Engineer: The target is a transcription factor zinc-finger domain-containing protein from Cystobacterineae.

Target sequence: MDCPSCNVEMSDLEGDDQTLRKCGDCGGLWIDVADLNRVLLHNNLPGLESQGGKVDAEALTGQCPECQVDLVRVDGGDRQHPLHYDTCESCGGIFLESEFQDATDVKVAVEEIIAFFRHFGAKRKMAAL

Starting minibinder: MKELLLRLMKEEGISERRAENAYRFLKRYPEFSNLSEKELRILAEHSKEYGVPQVAYYYFRRQ

Structure prediction before any mutation:
């Protein structure tokens, strides 16, 4: 699987409840929607459907490493505090940017995902769809 | 279901590419593979503002 941002092959990080893919160049993380929801629920966070964020169809994104279709950006931030994730609307997979480029520990990567969505949810209360 | 979904998404101004991807998403997951016309309209209406997986899980997994 190739990183949506860098087009280099990502490494598998296998954990107890999920498998992640991590880019060695940018540190970006890929997780499928079922594994992401499992991680969120196990950590008392709302599932992805309740996290909010609005699609930005004009954002330039990379391609899904599984489906090779363009990802769509989901924007949950503002001008001063940008915050987003990219998702594949064909498979539901999620790409997150990361600042831990050299970390290969799945537990560190999972904690980064939890921290991202804890912060994402704190900035926006999800209106019911 | 494909032709109806594509038509409904076009009516909402959603690109054909996103609509084709939405169809693949619905067929990938058993809980979404047989949505009614009413459910497809809900998906199309909300996919203008939200990502398709987000809308699908919000409205249809509760069944």
């Amino acid at each position: 699987m190739d990183c949506p941002s860098c087009n280099v092959e990502m490494s598998d990080l296998e954990g107890d409840d999920q498998t992640l893919r991590k880019c060695g160049d940018c540190g970006g993380l890929w997780i499928d929607v079922a594994d992401l929801n499992r991680v969120l629920l196990h950590n008392n966070l709302p599932g992805l459907e309740s996290q909010g964020g609005k699609v930005d169809a004009e954002a330039l994104t990379g391609q899904c490493p599984e489906c090779q279709v363009d990802l769509v950006r989901v924007d949950g931030g503002d001008r001063q505090h940008p915050l987003h994730y990219d998702t594949c609307e064909s498979c539901g997979g999620i790409f997150l940017e990361s600042e831990f480029q050299d970390a290969t520990d799945v537990k560190v990567a999972v904690e980064e995902i939890i921290a991202f969505f804890r912060h994402f949810g704190a900035k926006r209360k999800m209106a019911a769809l | 279901m494909k032709e109806l979904l594509l038509r409904l998404m076009k009516e909402e101004g959603i690109s054909e590419r996103r609509a084709e991807n939405a169809y693949r998403f619905l067929k990938r997951y058993p809980e979404f593979s047989n949505l009614s016309e009413k459910e497809l309209r809900i998906l199309a209406e909300h996919s203008k503002e939200y990502g398709v997986p987000q809308v699908a899980y919000y409205y249809f997994r509760r069944q």

Analyst: All structures and binding effects here are computed, not measured.

Engineer: The first variant makes R28E, E49M and Y57V in the binder. What do the original residues touch?

Analyst: R28 forms a salt bridge with target E66 and rests on C91. Binder E49 pairs with target K54 and makes a backbone hydrogen bond to V55, while Y57 lies against target V33 and E49. With the replacements, predicted binding is much weaker, and no reliable pose emerges. Losing the charge pairs and placing an acid near E66 may both contribute.

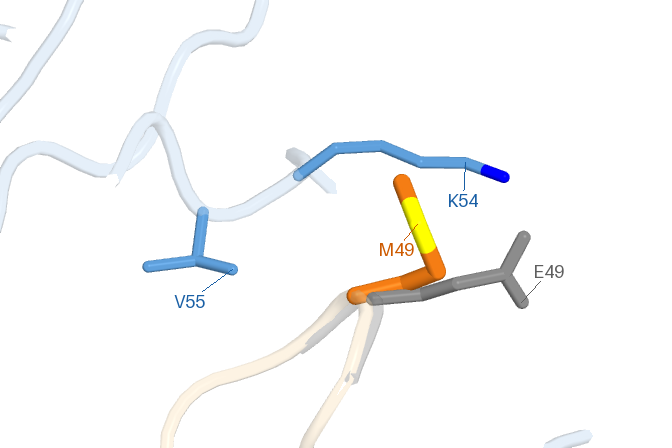
Binder E49M near target K54 and V55, overlaid on the earlier pose, with the old side chain gray, the new one orange and target residues blue. Each close-up shows one of several predicted models, with close polar atoms joined by dashes; the discussion ignores those that don't recur across predictions.

Engineer: What about Y29R, P53V and Q54E on the starting design?

Analyst: Y29 and Q54 hydrogen-bond to the target backbone at C91 and G52, respectively, and P53 touches target E89 and G92. The modelled interface improves, making this variant the current lead. R29 keeps the C91 bond, V53 meets target V33, and E54 settles against target L48, E49 and Y85, hydrogen-bonding to the tyrosine. A carboxylate is a good acceptor for that hydroxyl, which may help offset lost contacts with target E66 and L129.

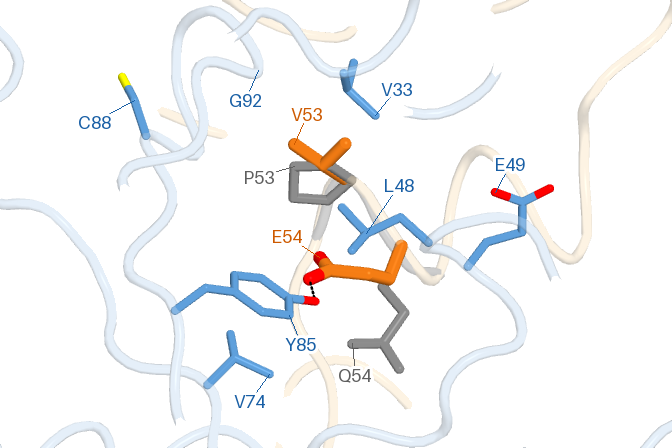
Binder Q54E and P53V with target V33, L48, E49 and Y85.

Engineer: Next come R18Q, N21R and G51W.

Analyst: In helix 2, R18 pairs with target E89 and touches V72, while N21 nestles against target V69, E89 and S90. Loop residue G51 only grazes the target. This variant is far less likely to bind, by the model, and has no dependable placement. Glutamine gives up the salt bridge, and the larger side chains may not fit.

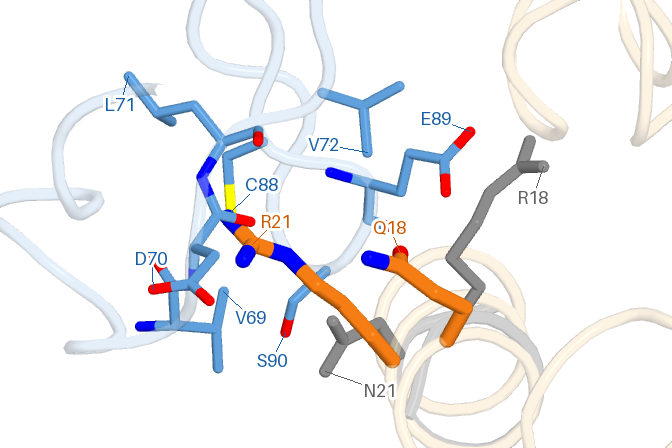
Binder N21R and R18Q near target V69, V72, E89 and S90, overlaid on the earlier pose.

Engineer: How do V52H, E54R and R61K fare?

Analyst: All sit in helix 4: V52 lies on target E89 and bonds to it through the backbone, E54 engages target Y85, and R61 pairs with target E49. The set is expected to reduce affinity sharply, leaving the pose uncertain. Arginine cannot accept the hydrogen bond from Y85, and histidine may crowd E89.

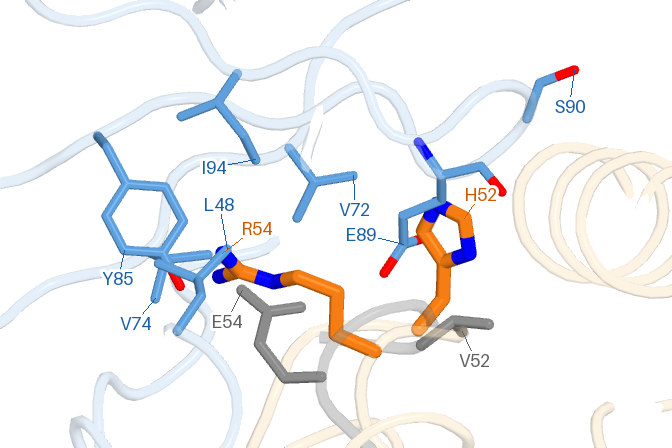
Binder E54R and V52H near target L48, Y85 and E89, overlaid on the earlier pose.

Engineer: And F25Q, E54I and Y57F?

Analyst: F25 covers target S90, C91 and G92, with a backbone bond to S90. E54 bonds to target Y85, and Y57 contacts target V33 and E49. The modelled interface deteriorates severely, with no convincing arrangement. Losing the ring at 25 and the polar tip at 54 are both plausible causes.

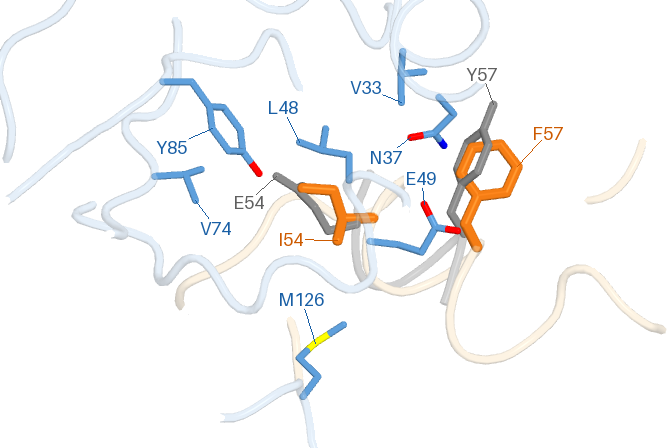
Binder E54I and Y57F near target V33, E49 and Y85, overlaid on the earlier pose.

Engineer: Suppose helix 4 takes Y57M, Y58F and R61Y.

Analyst: All three meet target E49, R61 through a salt bridge; Y57 also touches target V33, and Y58 target M126. Predicted binding is stronger, and this becomes the current lead. M57 stays on E49, F58 extends to target A127 and A128, and binder Y59 picks up L129. Y61 has no stable partner. Better nonpolar packing on the target's C-terminal tail may outweigh the lost salt bridge.

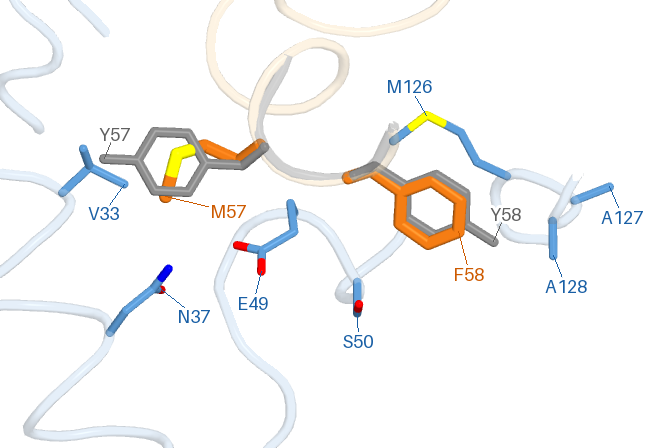
Binder Y58F and Y57M with target E49, M126, A127 and A128.

Engineer: What happens with R28Q, E49L and Y50E?

Analyst: R28 now bonds to the backbone of target S90. Binder E49 holds target K54 and V55, and Y50 lies across target G52, K54 and M126. The combination is predicted to diminish binding greatly, and no clear pose remains. Leucine cannot pair with lysine, and glutamate probably substitutes poorly for a broad ring against methionine.

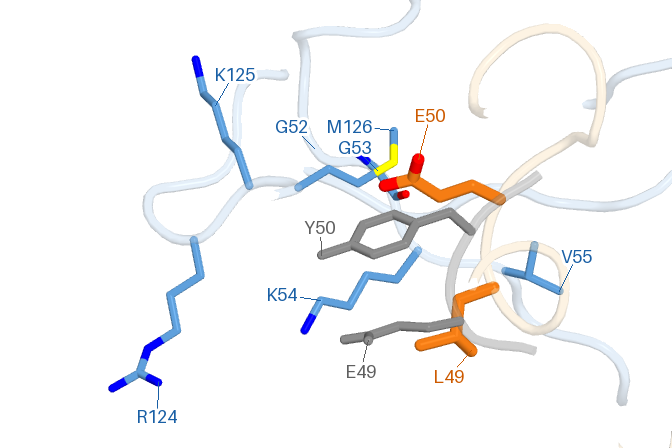
Binder Y50E and E49L near target G52, K54, V55 and M126, overlaid on the earlier pose.

Engineer: Take F25V, E49R and E54R.

Analyst: Binder F25 covers the target's S90 to G92 loop, while binder E49 and E54 engage target K54 and Y85. Predicted binding is far weaker, without a trustworthy pose. Arginine at 49 would face a like charge, arginine at 54 changes the hydrogen bonding, and valine would cover less of the loop.

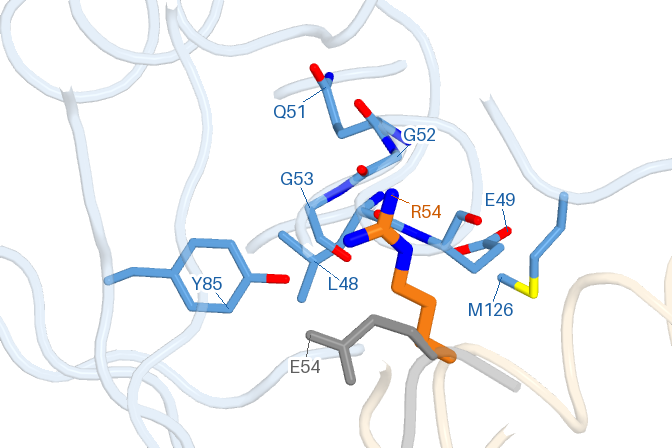
Binder E54R near target L48, E49 and Y85, overlaid on the earlier pose.

Engineer: R29Y, E54Q and M57Y restore starting residues. What follows?

Analyst: In the current lead, R29 pairs with target D32 and bonds to C91, E54 bonds to target Y85, and M57 touches target E49. The modelled interface deteriorates. Y29 keeps only the C91 bond, Q54 returns to target G52, and Y57 regains target V33. Binder R28 recovers its salt bridge to E66, but that apparently cannot make up for losses such as D32 and Y85.

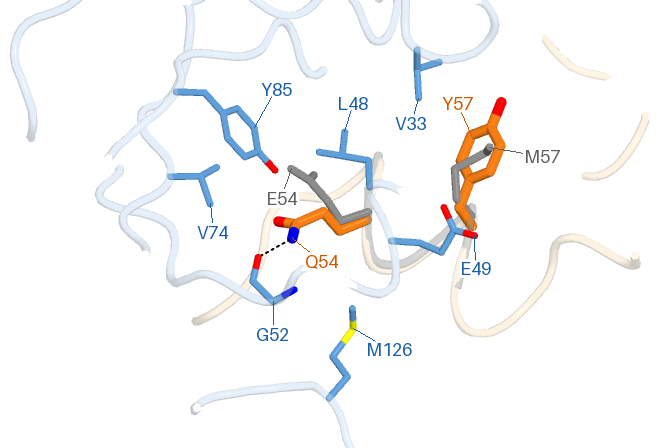
Binder E54Q and M57Y with target V33, E49, G52 and Y85.

Engineer: How about E49L, V55I and F58Y?

Analyst: Binder E49 pairs with target K54, binder V55 brushes target M126, and F58 spans target E49 and M126 to A128. This variant is less likely to bind, by the model. L49 retains the backbone bond to target V55 but loses K54, I55 finds no consistent contact, and Y58 trades A127 and A128 for L129. Binder Y59 also releases M126 and A127. The missing charge pair and rearranged tail contacts could each matter.

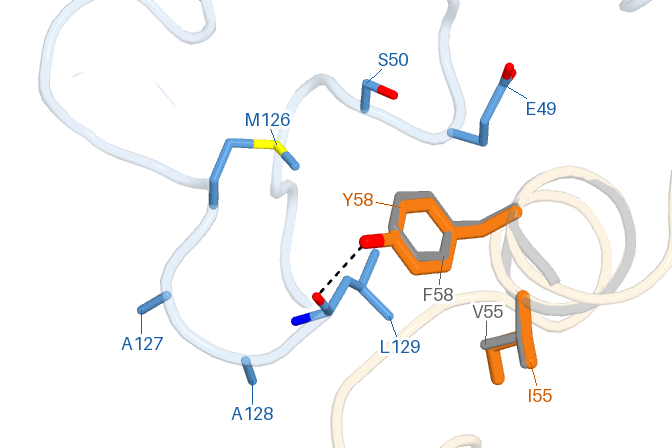
Binder F58Y and V55I with target E49 and M126 to L129.

Engineer: What do A22I, I42M and E54Q do?

Analyst: A22 is just within reach of target E89, I42 in helix 3 touches target L129, and E54 bonds to target Y85. They are expected to reduce affinity substantially, and the pose is unreliable. Glutamine at 54 appears in earlier well-defined complexes, so the added bulk at 22 or the change at 42 may share responsibility.

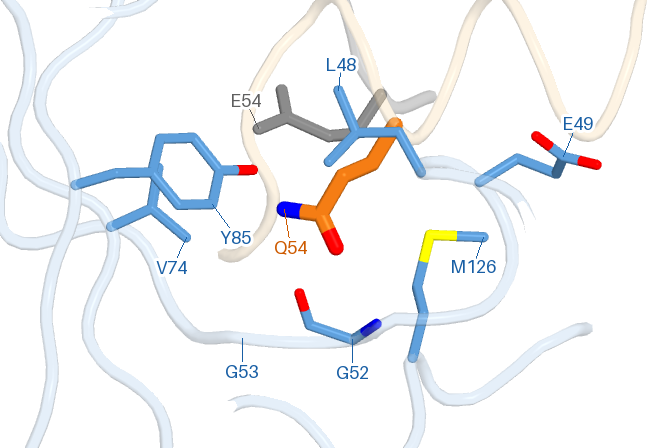
Binder E54Q with target L48, E49, G52 and Y85.

Engineer: Consider V53K, F58Y and Y59D.

Analyst: V53 sits against target V33 and G92, and F58 against target E49 and the tail. Y59 touches target M126 and L129 and bonds to the A127 backbone. Predicted binding is much weaker, with no settled pose. Tyrosine at 58 occurs in earlier leads, so charges facing largely nonpolar patches are the likelier trouble.

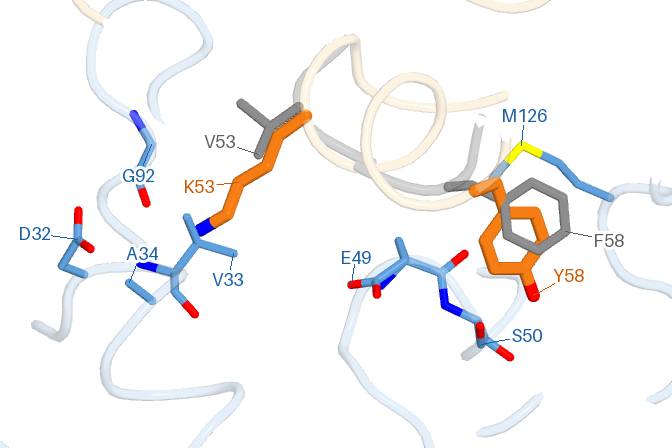
Binder F58Y and V53K near target V33, E49, G92 and M126, overlaid on the earlier pose.

Engineer: And A19G, H46K and Y59I?

Analyst: Neither A19 nor H46 has a steady target partner, whereas Y59 holds target M126, A127 and L129. These replacements are predicted to boost binding, and the variant becomes the current lead. G19 and I59 make no lasting contact, but K46 takes over those tail residues, including the A127 backbone bond. Lysine's long carbon chain and donor tip plausibly suit that job. Binder Y61 also gains target E49, though a few packing contacts elsewhere disappear.

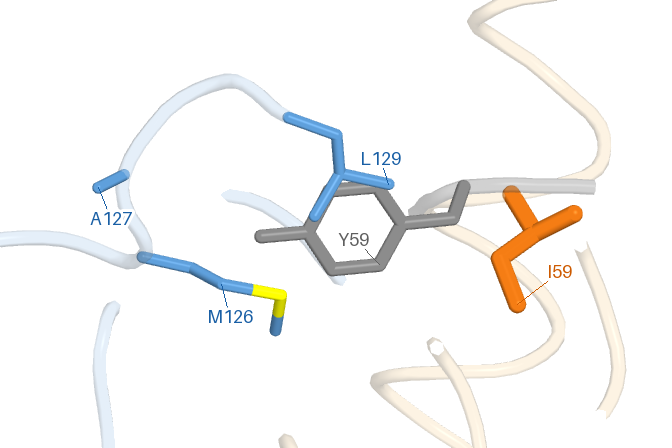
Binder Y59I with target M126, A127 and L129.

Engineer: Where do N21Y, V53A and E54M take it?

Analyst: N21 touches target V69, E89 and S90, V53 touches target V33, and E54 contacts target L48 and Y85. The modelled interface deteriorates markedly. Y21 and A53 keep the same partners, but M54 retains only L48. Binder K46 also loses its packing on the tail, and binder E49 its packing on target K54. Losing the Y85 bond may loosen the wider interface, though no replacement is isolated.

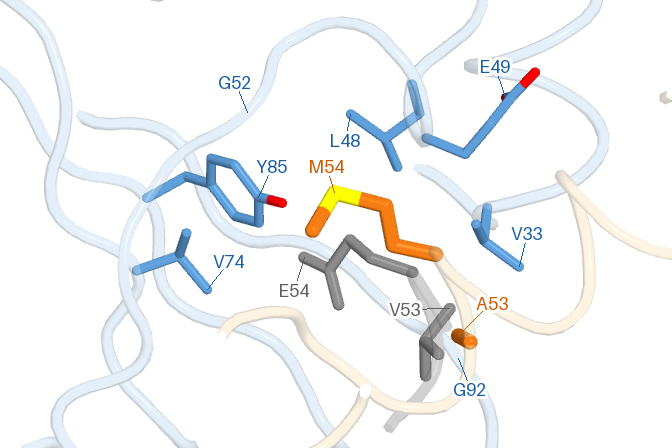
Binder E54M and V53A with target V33, L48 and Y85.

Engineer: What of R18N, N21S and R62V?

Analyst: R18 pairs with target E89, N21 fits beside target V69, E89 and S90, and R62 leans on target L129. By the model, the variant is much less likely to bind, and its placement is unclear. Every side chain shortens, probably falling short of its partners, and the E89 charge pair is removed.

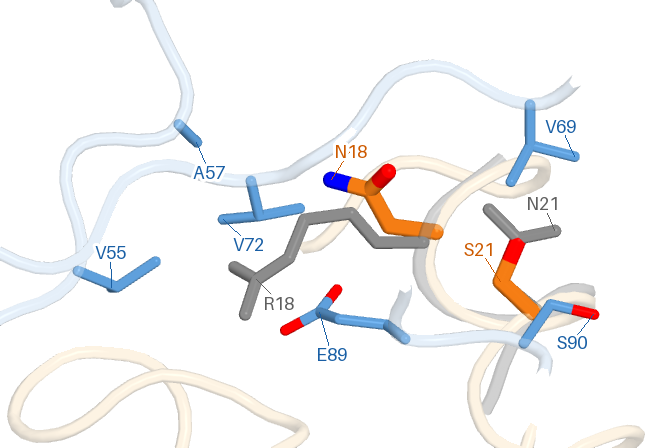
Binder N21S and R18N near target V69, E89 and S90, overlaid on the earlier pose.

Engineer: Then R29I, E49Q and V52G?

Analyst: R29 pairs with target D32, binder E49 with target K54, and V52 rests on target E89. Together the replacements are expected to reduce affinity steeply, with no credible pose. The salt bridges cannot form, and glycine may destabilize helix 4.

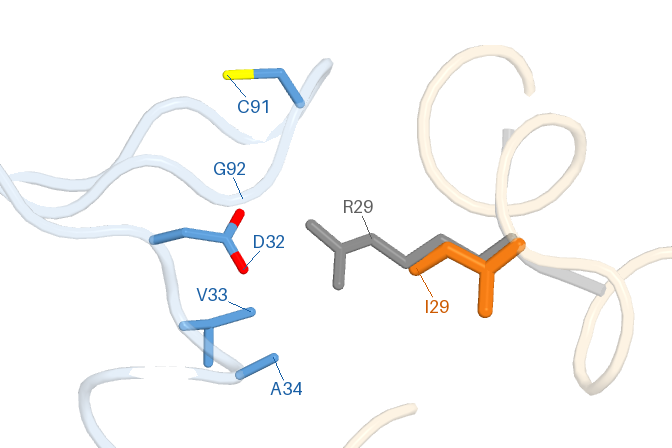
Binder R29I near target D32 and C91, overlaid on the earlier pose.

Engineer: How does the model treat E49D, E54R and Y61D?

Analyst: Binder E49 reaches target K54, E54 bonds to target Y85, and Y61 lies on target E49. Predicted binding is far weaker, and the pose is unresolved. Aspartate may be too short at 49 and repelled by the target's glutamate at binder position 61, while R54 again removes the acceptor for Y85.

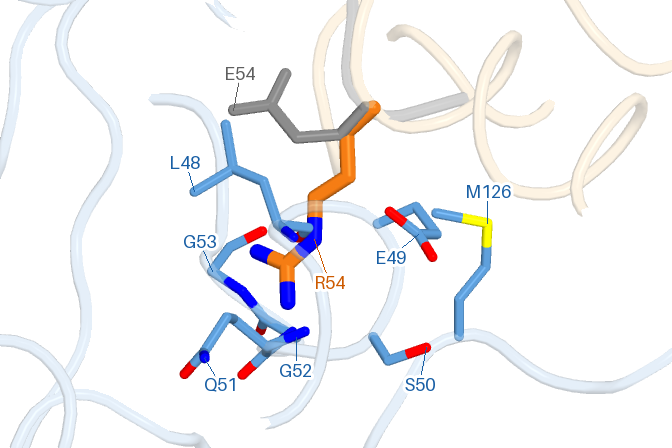
Binder E54R near target L48, E49 and G52, overlaid on the earlier pose.

Engineer: What comes of R18F, R28H and Y50F?

Analyst: R18 pairs with target E89, R28 bonds to target S90 and touches C91, and Y50 covers target G52, K54 and M126. The set is predicted to diminish binding heavily, leaving no firm pose. Y50F keeps the ring, so the arginines' lost charge and reach seem the more probable causes.

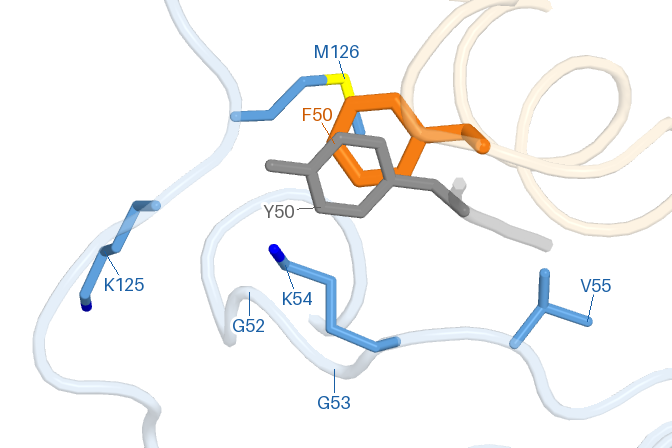
Binder Y50F near target G52, K54 and M126, overlaid on the earlier pose.

Engineer: And R17V, F58W and R62Y?

Analyst: R17 has no regular target contact, F58 touches target E49, M126 and L129, and R62 touches L129. Predicted binding is essentially unchanged, so the current lead stays. V17 remains off the interface, W58 keeps the same partners, and Y62 moves to target E49. Binder K46 and V55 stop packing on M126. This edge seems able to accommodate a larger ring.

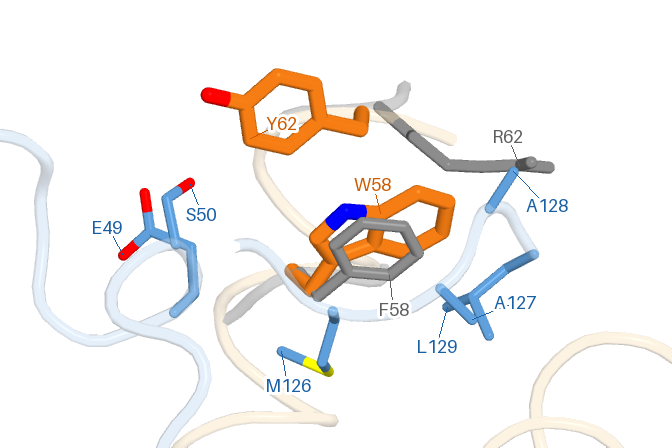
Binder F58W and R62Y with target E49, M126 and L129.

Engineer: Which design is best overall?

Analyst: The one carrying Y29R, P53V and Q54E, then Y57M, Y58F and R61Y, then A19G, H46K and Y59I. Its predicted binding is far stronger than the starting design's, with a confidently modelled interface.

Final sequence: MKELLLRLMKEEGISERRGENAYRFLKRRPEFSNLSEKELRILAEKSKEYGVVEVAMFIFYRQ

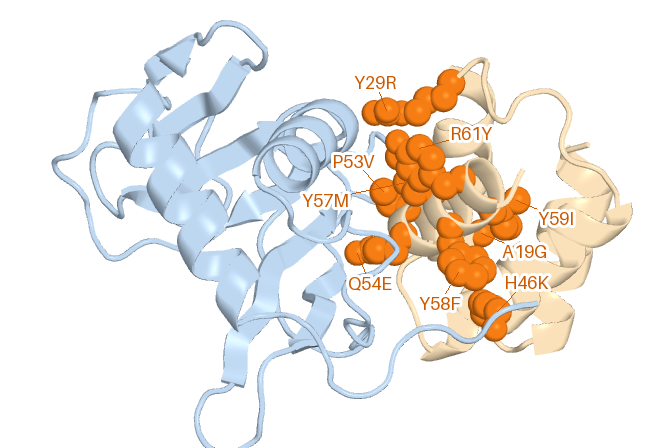
The whole final complex, with the target pale blue, the binder pale orange and side chains that differ from the start as orange spheres.

Engineer: What does this target want from a binder?

Analyst: Replacements come in groups, so individual roles are inferred. The predictions favor arginines at binder 18 and 29 for target E89 and D32, and glutamates at binder 49 and 54 for target K54 and Y85. Around the target's E89 to G92 loop, they favor a compact N21, an aromatic F25, a long hydrogen-bond donor at 28 and valine at 52. Binder 53 suits a small nonpolar side chain against target V33, and M57 and Y61 supply packing on target E49. The target's M126 to L129 tail favors aromatic rings at binder 50 and 58, along with I42 and K46.

The predictions argue against neutralizing or reversing those key charges, giving up the Y85 hydrogen bond, shrinking F25, or introducing charges at binder 50, 53 or 59, beside the target's nonpolar patches.